# Interface edits in a minibinder against a bacterial alpha/beta hydrolase

The binder covered a largely hydrophobic surface of a bacterial alpha/beta hydrolase, formed by the last strand of the target sequence and the helices on either side. That sequence may represent only one domain of the protein. All structures and effects described here came from computational prediction, not from measurement.

Target sequence: MENIKLISKGITCSAWYIPATTDKYMNSRGRPCVVMANGFGGTKDTGLLNFAEPLSKAGFDTFIFDYRGFGESGGFPRQNVSYKNQREDYHAAIAAVRSLPNIDRNRIALWGTS

Starting 68-residue binder: MEFFEILSKNGNENLDISKLENLAKEILKKVLEYYGEIDYDFLESETEDYKIIRVPFKGEELIVFLEK

This is the structural model for those sequences.
């Protein structure tokens, strides 16, 4: 697991990058990646690793980040849910993932729960 | 737990949506099978910009979004 920082609208956000433990889905462009963040009030340390673990073992990279105002990410006010801001943060996370080595920029999936 | 709809659009390459749908289902399948779920059906829907694949899981839904 690697700690990565990304910038969303000038604010530093915190992420964990978890490479796959196998190359089952590796191709000439790299491995697919699943981008995750918690919903309202959650942070990357509250349970998303339960989904990242089976995905890493199956051959998927995972990228788990905190929205602005949450967890280890910067930004104020703290713990303020904003649909617009969180959408921006996801776009910044996708851009960060596409800059990583060995990730197939054509196979990035967004993970959600309800 | 809510999530945001996020685009993963590759503007400089052609996407094969059927391959991405298979990827999304494989992602969900690997999680479900790891936790011992054997009876599940994918729920598929679509917006102008996204393909959406959902599956019930432990009183919630697991969801994958694919940019068209």
């Amino acid at each position: 697991m690697e700690n990565i920082k990304l910038i969303s609208k000038g604010i530093t956000c915190s992420a964990w990058y978890i490479p796959a433990t196998t190359d089952k889905y590796m191709n000439s462009r790299g491995r697919p990646c699943v981008v995750m963040a918690n919903g309202f009030g959650g942070t990357k340390d509250t349970g998303l690793l339960n989904f990242a673990e089976p995905l890493s073992k199956a051959g998927f990279d995972t990228f788990i980040f905190d929205y602005r105002g949450f967890g280890e990410s910067g930004g104020f006010p703290r713990q303020n849910v904003s649909y617009k801001n969180q959408r921006e943060d996801y776009h910044a996370a996708i851009a960060a993932v596409r800059s990583l080595p060995n990730i197939d920029r054509n196979r990035i999936a967004l993970w959600g729960t309800s | 737990m809510e999530f945001f709809e996020i685009l993963s659009k590759n503007g400089n390459e052609n996407l094969d949506i059927s391959k991405l749908e298979n990827l999304a289902k494989e992602i969900l399948k690997k999680v479900l099978e790891y936790y011992g779920e054997i009876d599940y059906d994918f729920l598929e829907s679509e917006t102008e910009d996204y393909k959406i694949i959902r599956v019930p899981f432990k009183g919630e839904e697991l969801i994958v979004f694919l940019e068209k």

Each mutant was made from, and compared with, the best design up to that point, termed the incumbent. All edits were in the binder.

## The face of helix 2

The edit I27→F replaced an isoleucine in binder helix 2 that nestled among target V34, L55, F60 and W111. It was predicted to compromise affinity severely. No reliable bound arrangement emerged, perhaps because a rigid ring could not fit the space that held the smaller, branched side chain.

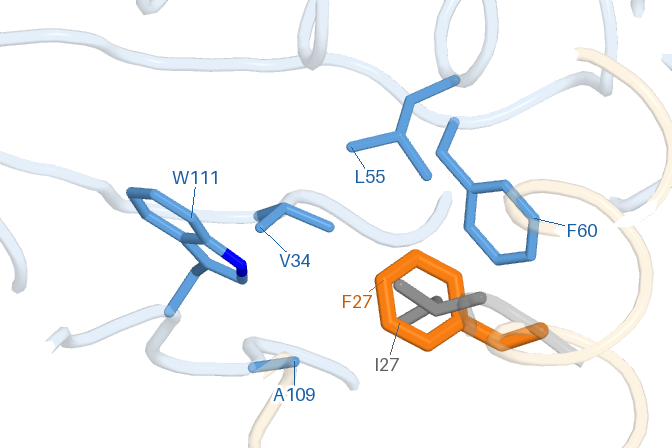
Binder I27→F, with the old side chain in gray, the new one in orange, and target V34, L55, F60 and W111 in blue. Only one of the repeated predictions is pictured each time, with dashes for its possible hydrogen bonds; the text follows the consensus of the predictions, so the two can differ.

Y34→L removed a tyrosine that hydrogen-bonded to target E53 and lay against P54. This edit greatly weakened modelled binding, and the binder's placement became uncertain. Leucine offers neither a hydroxyl for the carboxylate nor a flat ring for the proline, and either loss could have mattered.

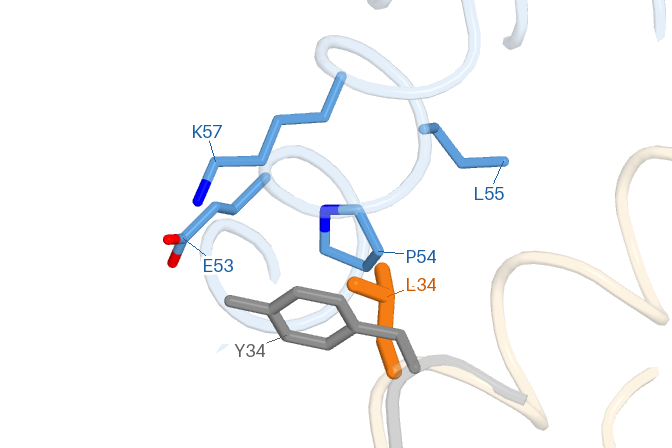
Binder Y34→L beside target E53, P54, L55 and K57.

## Strand 3 and the helices

One mutant combined I6→F, E60→F and F65→L. Binder I6 had contacted target R87, Y90 and L110, E60 had grazed target T113 and S114, and F65 had shared a backbone hydrogen bond with target L110. Against the incumbent, the prediction was better, and all three edits were carried forward. Binder F60 now rested on target T113, L65 kept the backbone bond, and F6 only brushed target H91. Added packing beside the paired strands may have helped, although no edit was isolated.

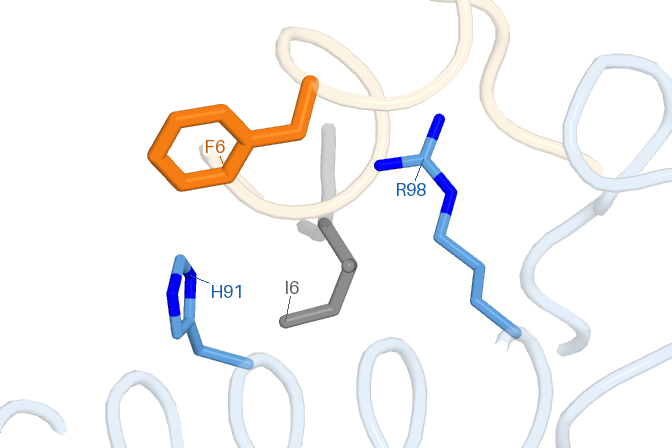
Binder I6→F with target H91 and R98.

F6→I, E26→Y and F60→L together altered the two new phenylalanines and a glutamate that lay against target Y25 and hydrogen-bonded to it. Predicted association was disfavored relative to the incumbent. Binder Y26 kept that bond and touched target F60, but I6 had no stable partner, L60 only skimmed target F51 and S114, and binder L23 left target P32. The cost could not be assigned to one edit.

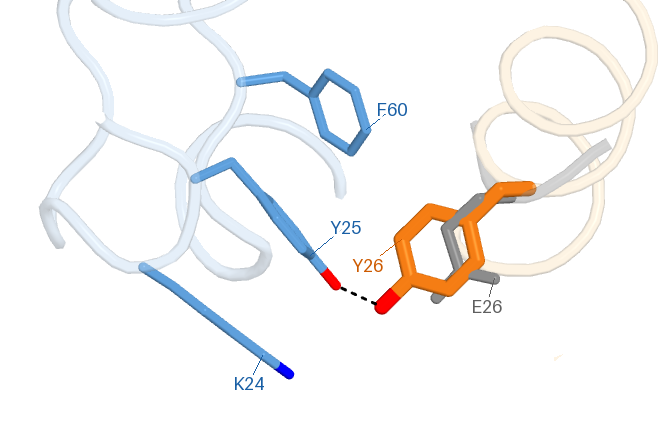
Binder E26→Y near target K24, Y25 and F60.

Y34→E substituted a carboxylate for the ring that engaged target E53 and P54. The edit sharply reduced expected affinity, leaving no dependable model of the complex. Glutamate probably both forfeited the ring's packing and repelled target E53.

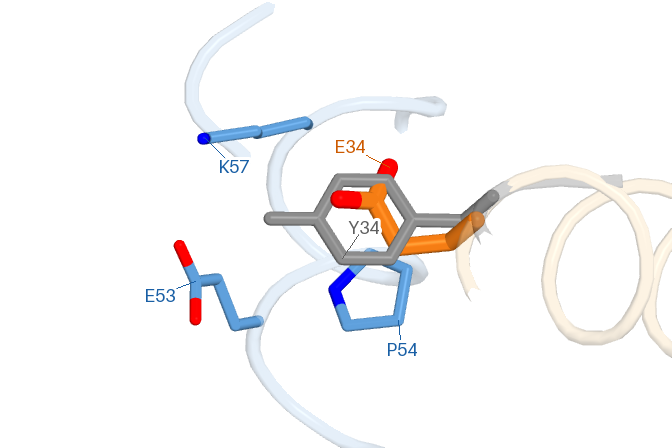
Binder Y34→E with target E53, P54 and K57.

F60→G deleted the binder side chain resting on target T113. Computed binding weakened greatly, and the binder could not be placed with confidence. Glycine offers no side-chain packing and favors flexibility, which may have loosened strand 3.

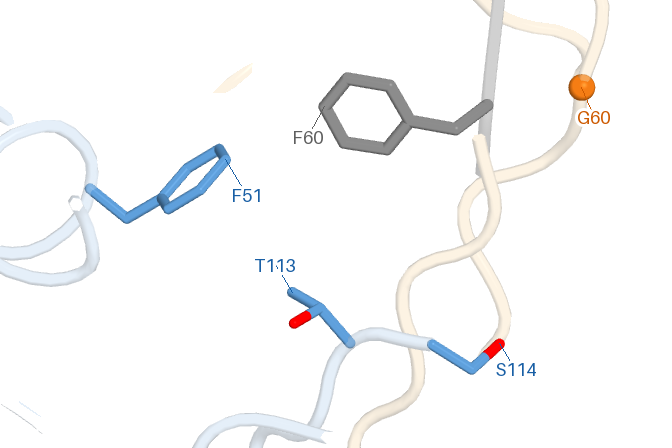
Binder F60→G alongside target F51, T113 and S114.

L28→F, L62→Q and L65→T changed three leucines: L28 touched target W111, L62 touched target F51 and W111, and L65 paired with the backbone of target L110. The mutant was predicted to be far worse than the incumbent, and its contacts were unresolved. Crowding or buried polarity around target W111 was a plausible cause, but the edits' effects were inseparable.

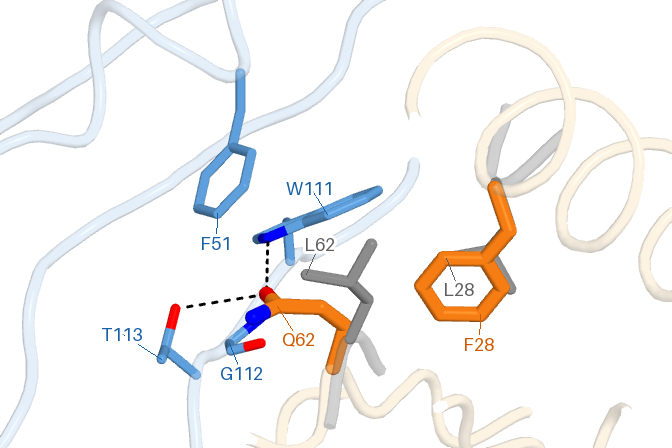
Binder L62→Q and L28→F around target F51, W111, G112 and T113.

E26→Y was then made alone, again replacing the partner of target Y25. For this binder, modelled association was less favorable than for the incumbent. Its placement was uncertain, but the result suggested that a bulky neutral ring suited this site less than a carboxylate did.

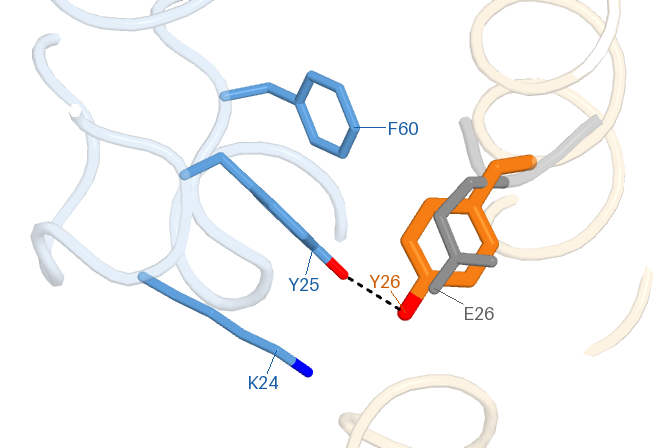
Binder E26→Y with target K24, Y25 and F60.

## The connecting loop and helix 2

E13→L changed a glutamate in the loop between the binder's helices, where it had marginal contact with target R29 and N106. The edit boosted predicted affinity and was retained. L13 had no persistent partner, but binder F6 and L7 gained contacts with target Y83 and Y90, respectively, while binder F57 lost target F51. The benefit may have been indirect, through a resettling of helix 1.

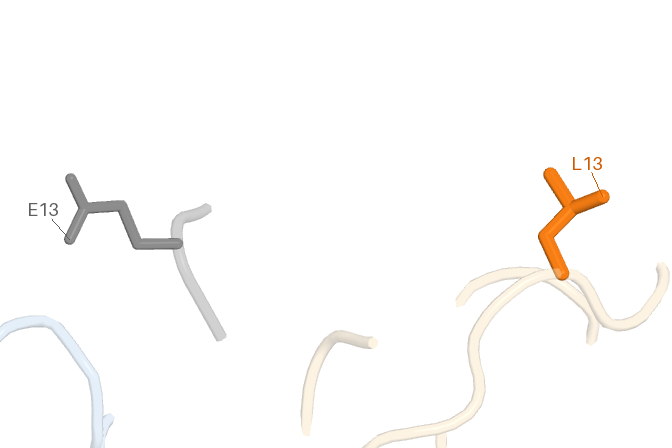
Binder E13→L, with no target residue near enough to be drawn.

Y35→L removed a tyrosine hydrogen-bonded to the backbone of target N50. Binding was computed to be much weaker, with no trustworthy bound structure. Leucine's side chain cannot form that bond, which may have secured this end of helix 2.

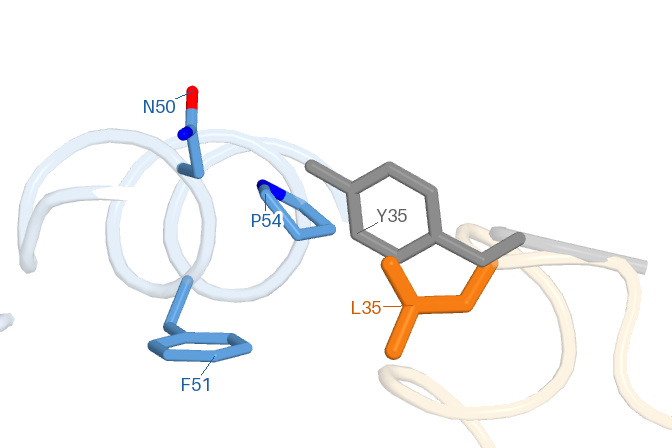
Binder Y35→L beside target N50, F51 and P54.

E26→R reversed the charge of a residue that bonded to target Y25 and leaned on target F60. Relative to the incumbent, the prediction was far worse. Arginine scarcely reached either partner, although binder N10 and L15 picked up target H91 and N106. The lost hydrogen bond and a positive charge near target K24 could both have contributed.

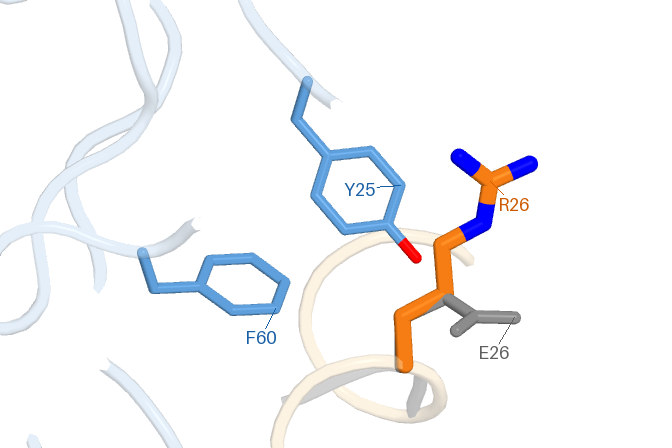
Binder E26→R with target Y25 and F60.

L20→D replaced a loop leucine that only grazed target N106. Predicted association was strongly favored, and this mutant became the incumbent. D20 made no lasting target contact, but binder L13 now lay against target R87 and formed a backbone hydrogen bond with H91. Binder L15 also met target H91, while L23 lost target P32. Exchanging a little-used hydrophobic group for a water-friendly one probably let the loop settle differently against the target helix.

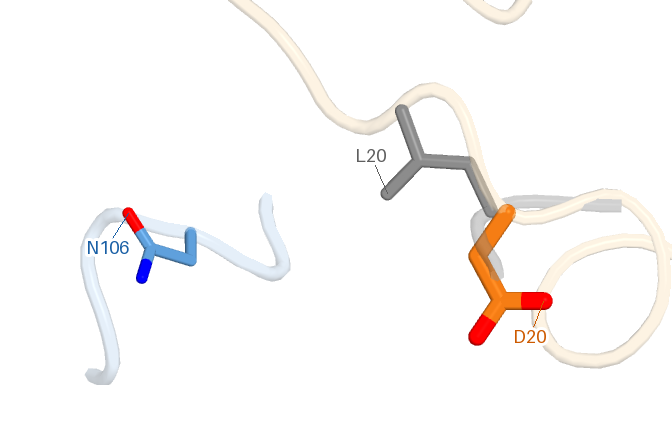
Binder L20→D near target N106.

L23→Q introduced an amide where leucine had contacted target F60 and R107. The edit was expected to impair affinity severely, and no well-defined complex resulted. A polar group was presumably a poor cover for the target's phenyl ring.

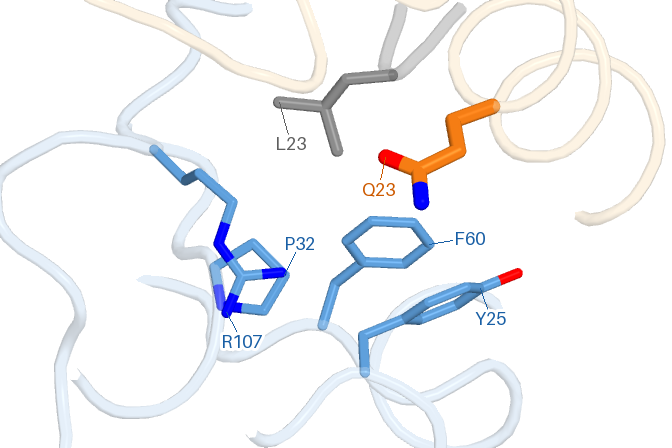
Binder L23→Q among target Y25, P32, F60 and R107.

L15→M, I17→E and V31→P came together. Binder L15 had covered target Y90, H91 and I94, I17 had met target I108 and L110, and V31 had met target F51, L55 and W111. The combination greatly weakened predicted binding. M15 merely brushed target N106, E17 had no stable contact, and P31 exchanged target W111 for P54. Despite some new contacts along helix 2, hydrogen bonds to target R98 and Y25 disappeared. Charge at a hydrophobic site and proline within a helix were both plausible, unseparated causes.

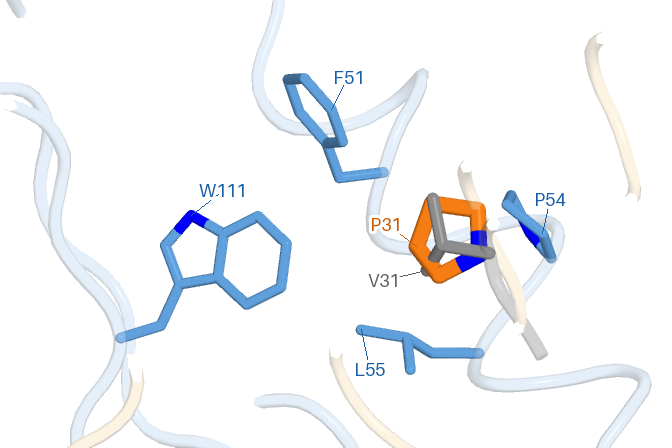
Binder V31→P with target F51, P54, L55 and W111.

## The strand pairing and its flanks

L65→E replaced a leucine that both packed against target L110 and bonded to its backbone. The computed result was far worse than the incumbent's. The binder shifted: E65 held no steady contact, and F3 moved from target Y90 to G47, L48 and F51. Although backbone atoms made the pairing, it apparently needed a nonpolar side chain here.

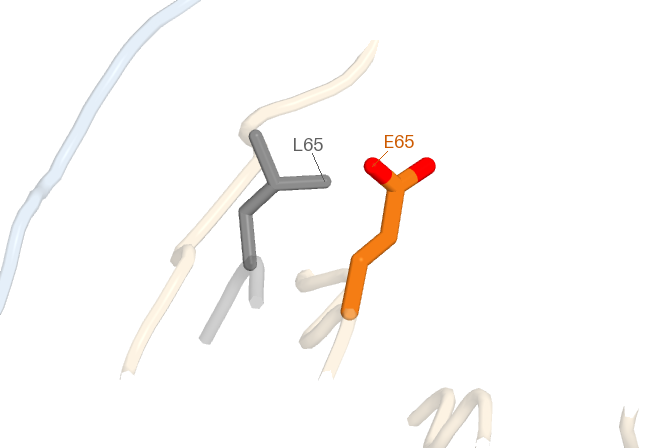
Binder L65→E, with no target residue within drawing range.

Y34→D put a short acidic residue in place of the partner of target E53 and P54. Modelled association was strongly disfavored, and the binding geometry was uncertain. Together with the leucine and glutamate mutants, this suggested that the site preferred a ring and a hydrogen-bond donor in one residue.

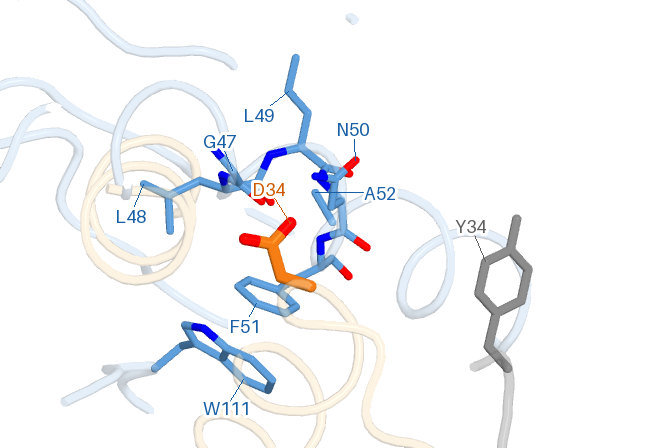
Binder Y34→D with target residues including N50, F51 and W111.

F60→M exchanged the binder ring, by then touching target F51 and T113, for a flexible thioether. The edit left predicted affinity about the same and was not adopted. M60 kept only the T113 contact, and binder L23 lost target F60. Given the glycine result, sufficient nonpolar reach seemed more important than aromaticity.

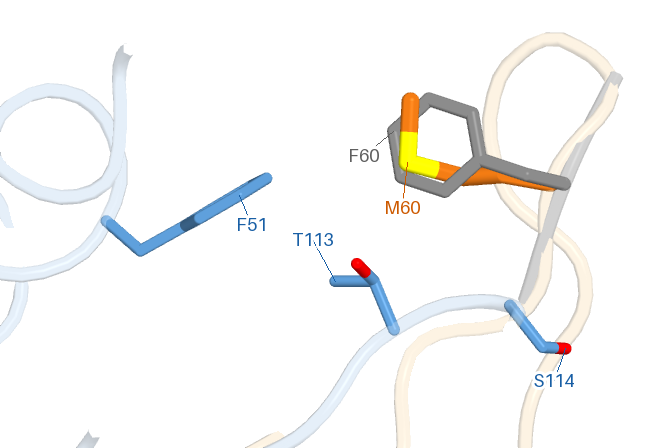
Binder F60→M beside target F51, T113 and S114.

L13→Y, D16→K and I17→V altered the loop. Binder L13 had engaged target R87 and H91, D16 had formed a salt bridge and a backbone hydrogen bond with target R98, and I17 had touched target I108 and L110. Predicted association was on par with that of the incumbent, which was kept. Y13 bonded to target K9 and lay against E88 and H91, K16 retained only the backbone bond, and V17 added target I94 to the earlier partners. New contacts may have offset the lost salt bridge, or that bridge may have contributed little.

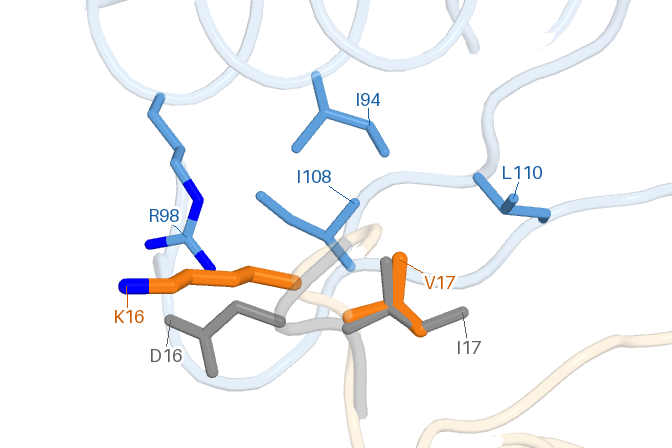
Binder I17→V and D16→K with target I94, R98, I108 and L110.

## The interface as a whole

The best design carried I6→F, E13→L, L20→D, E60→F and F65→L. It was predicted to be far better than the start, with a confidently modelled interface.

Final binder: MEFFEFLSKNGNLNLDISKDENLAKEILKKVLEYYGEIDYDFLESETEDYKIIRVPFKGFELIVLLEK

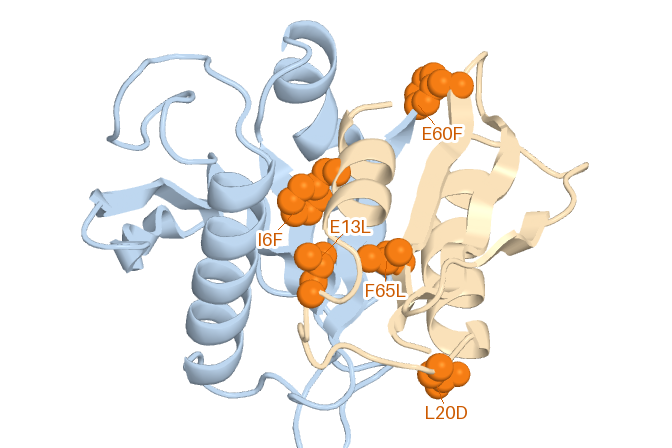
The final complex, with the target in pale blue, the binder in pale orange, and side chains that differ from the start as orange spheres.

The predictions favored an aliphatic face on binder helix 2, with L23, I27, L28 and V31 covering target F51, L55, F60 and W111. Glutamine at 23 and phenylalanine at 27 were each very costly, whereas 28 and 31 were tested only in combinations. Around that face, they favored binder E26, Y34 and Y35, hydrogen-bonded to target Y25, E53 and the N50 backbone, respectively. Every replacement tried at these three positions was disfavored.

Along target L110 to S114, the models favored a paired binder strand with a sizeable nonpolar residue at 60, either phenylalanine or methionine, and with leucines at 62 and 65. Glycine at 60 and glutamate at 65 were substitutions to avoid.

On the other flank, the preferred design laid binder F6, L13 and L15 along the target helix spanning Y83 to I94, with binder I17 on target I108 and L110. In the loop, the predictions favored hydrophobic side chains where they faced the target, and aspartate over leucine at position 20, which made no steady contact with it.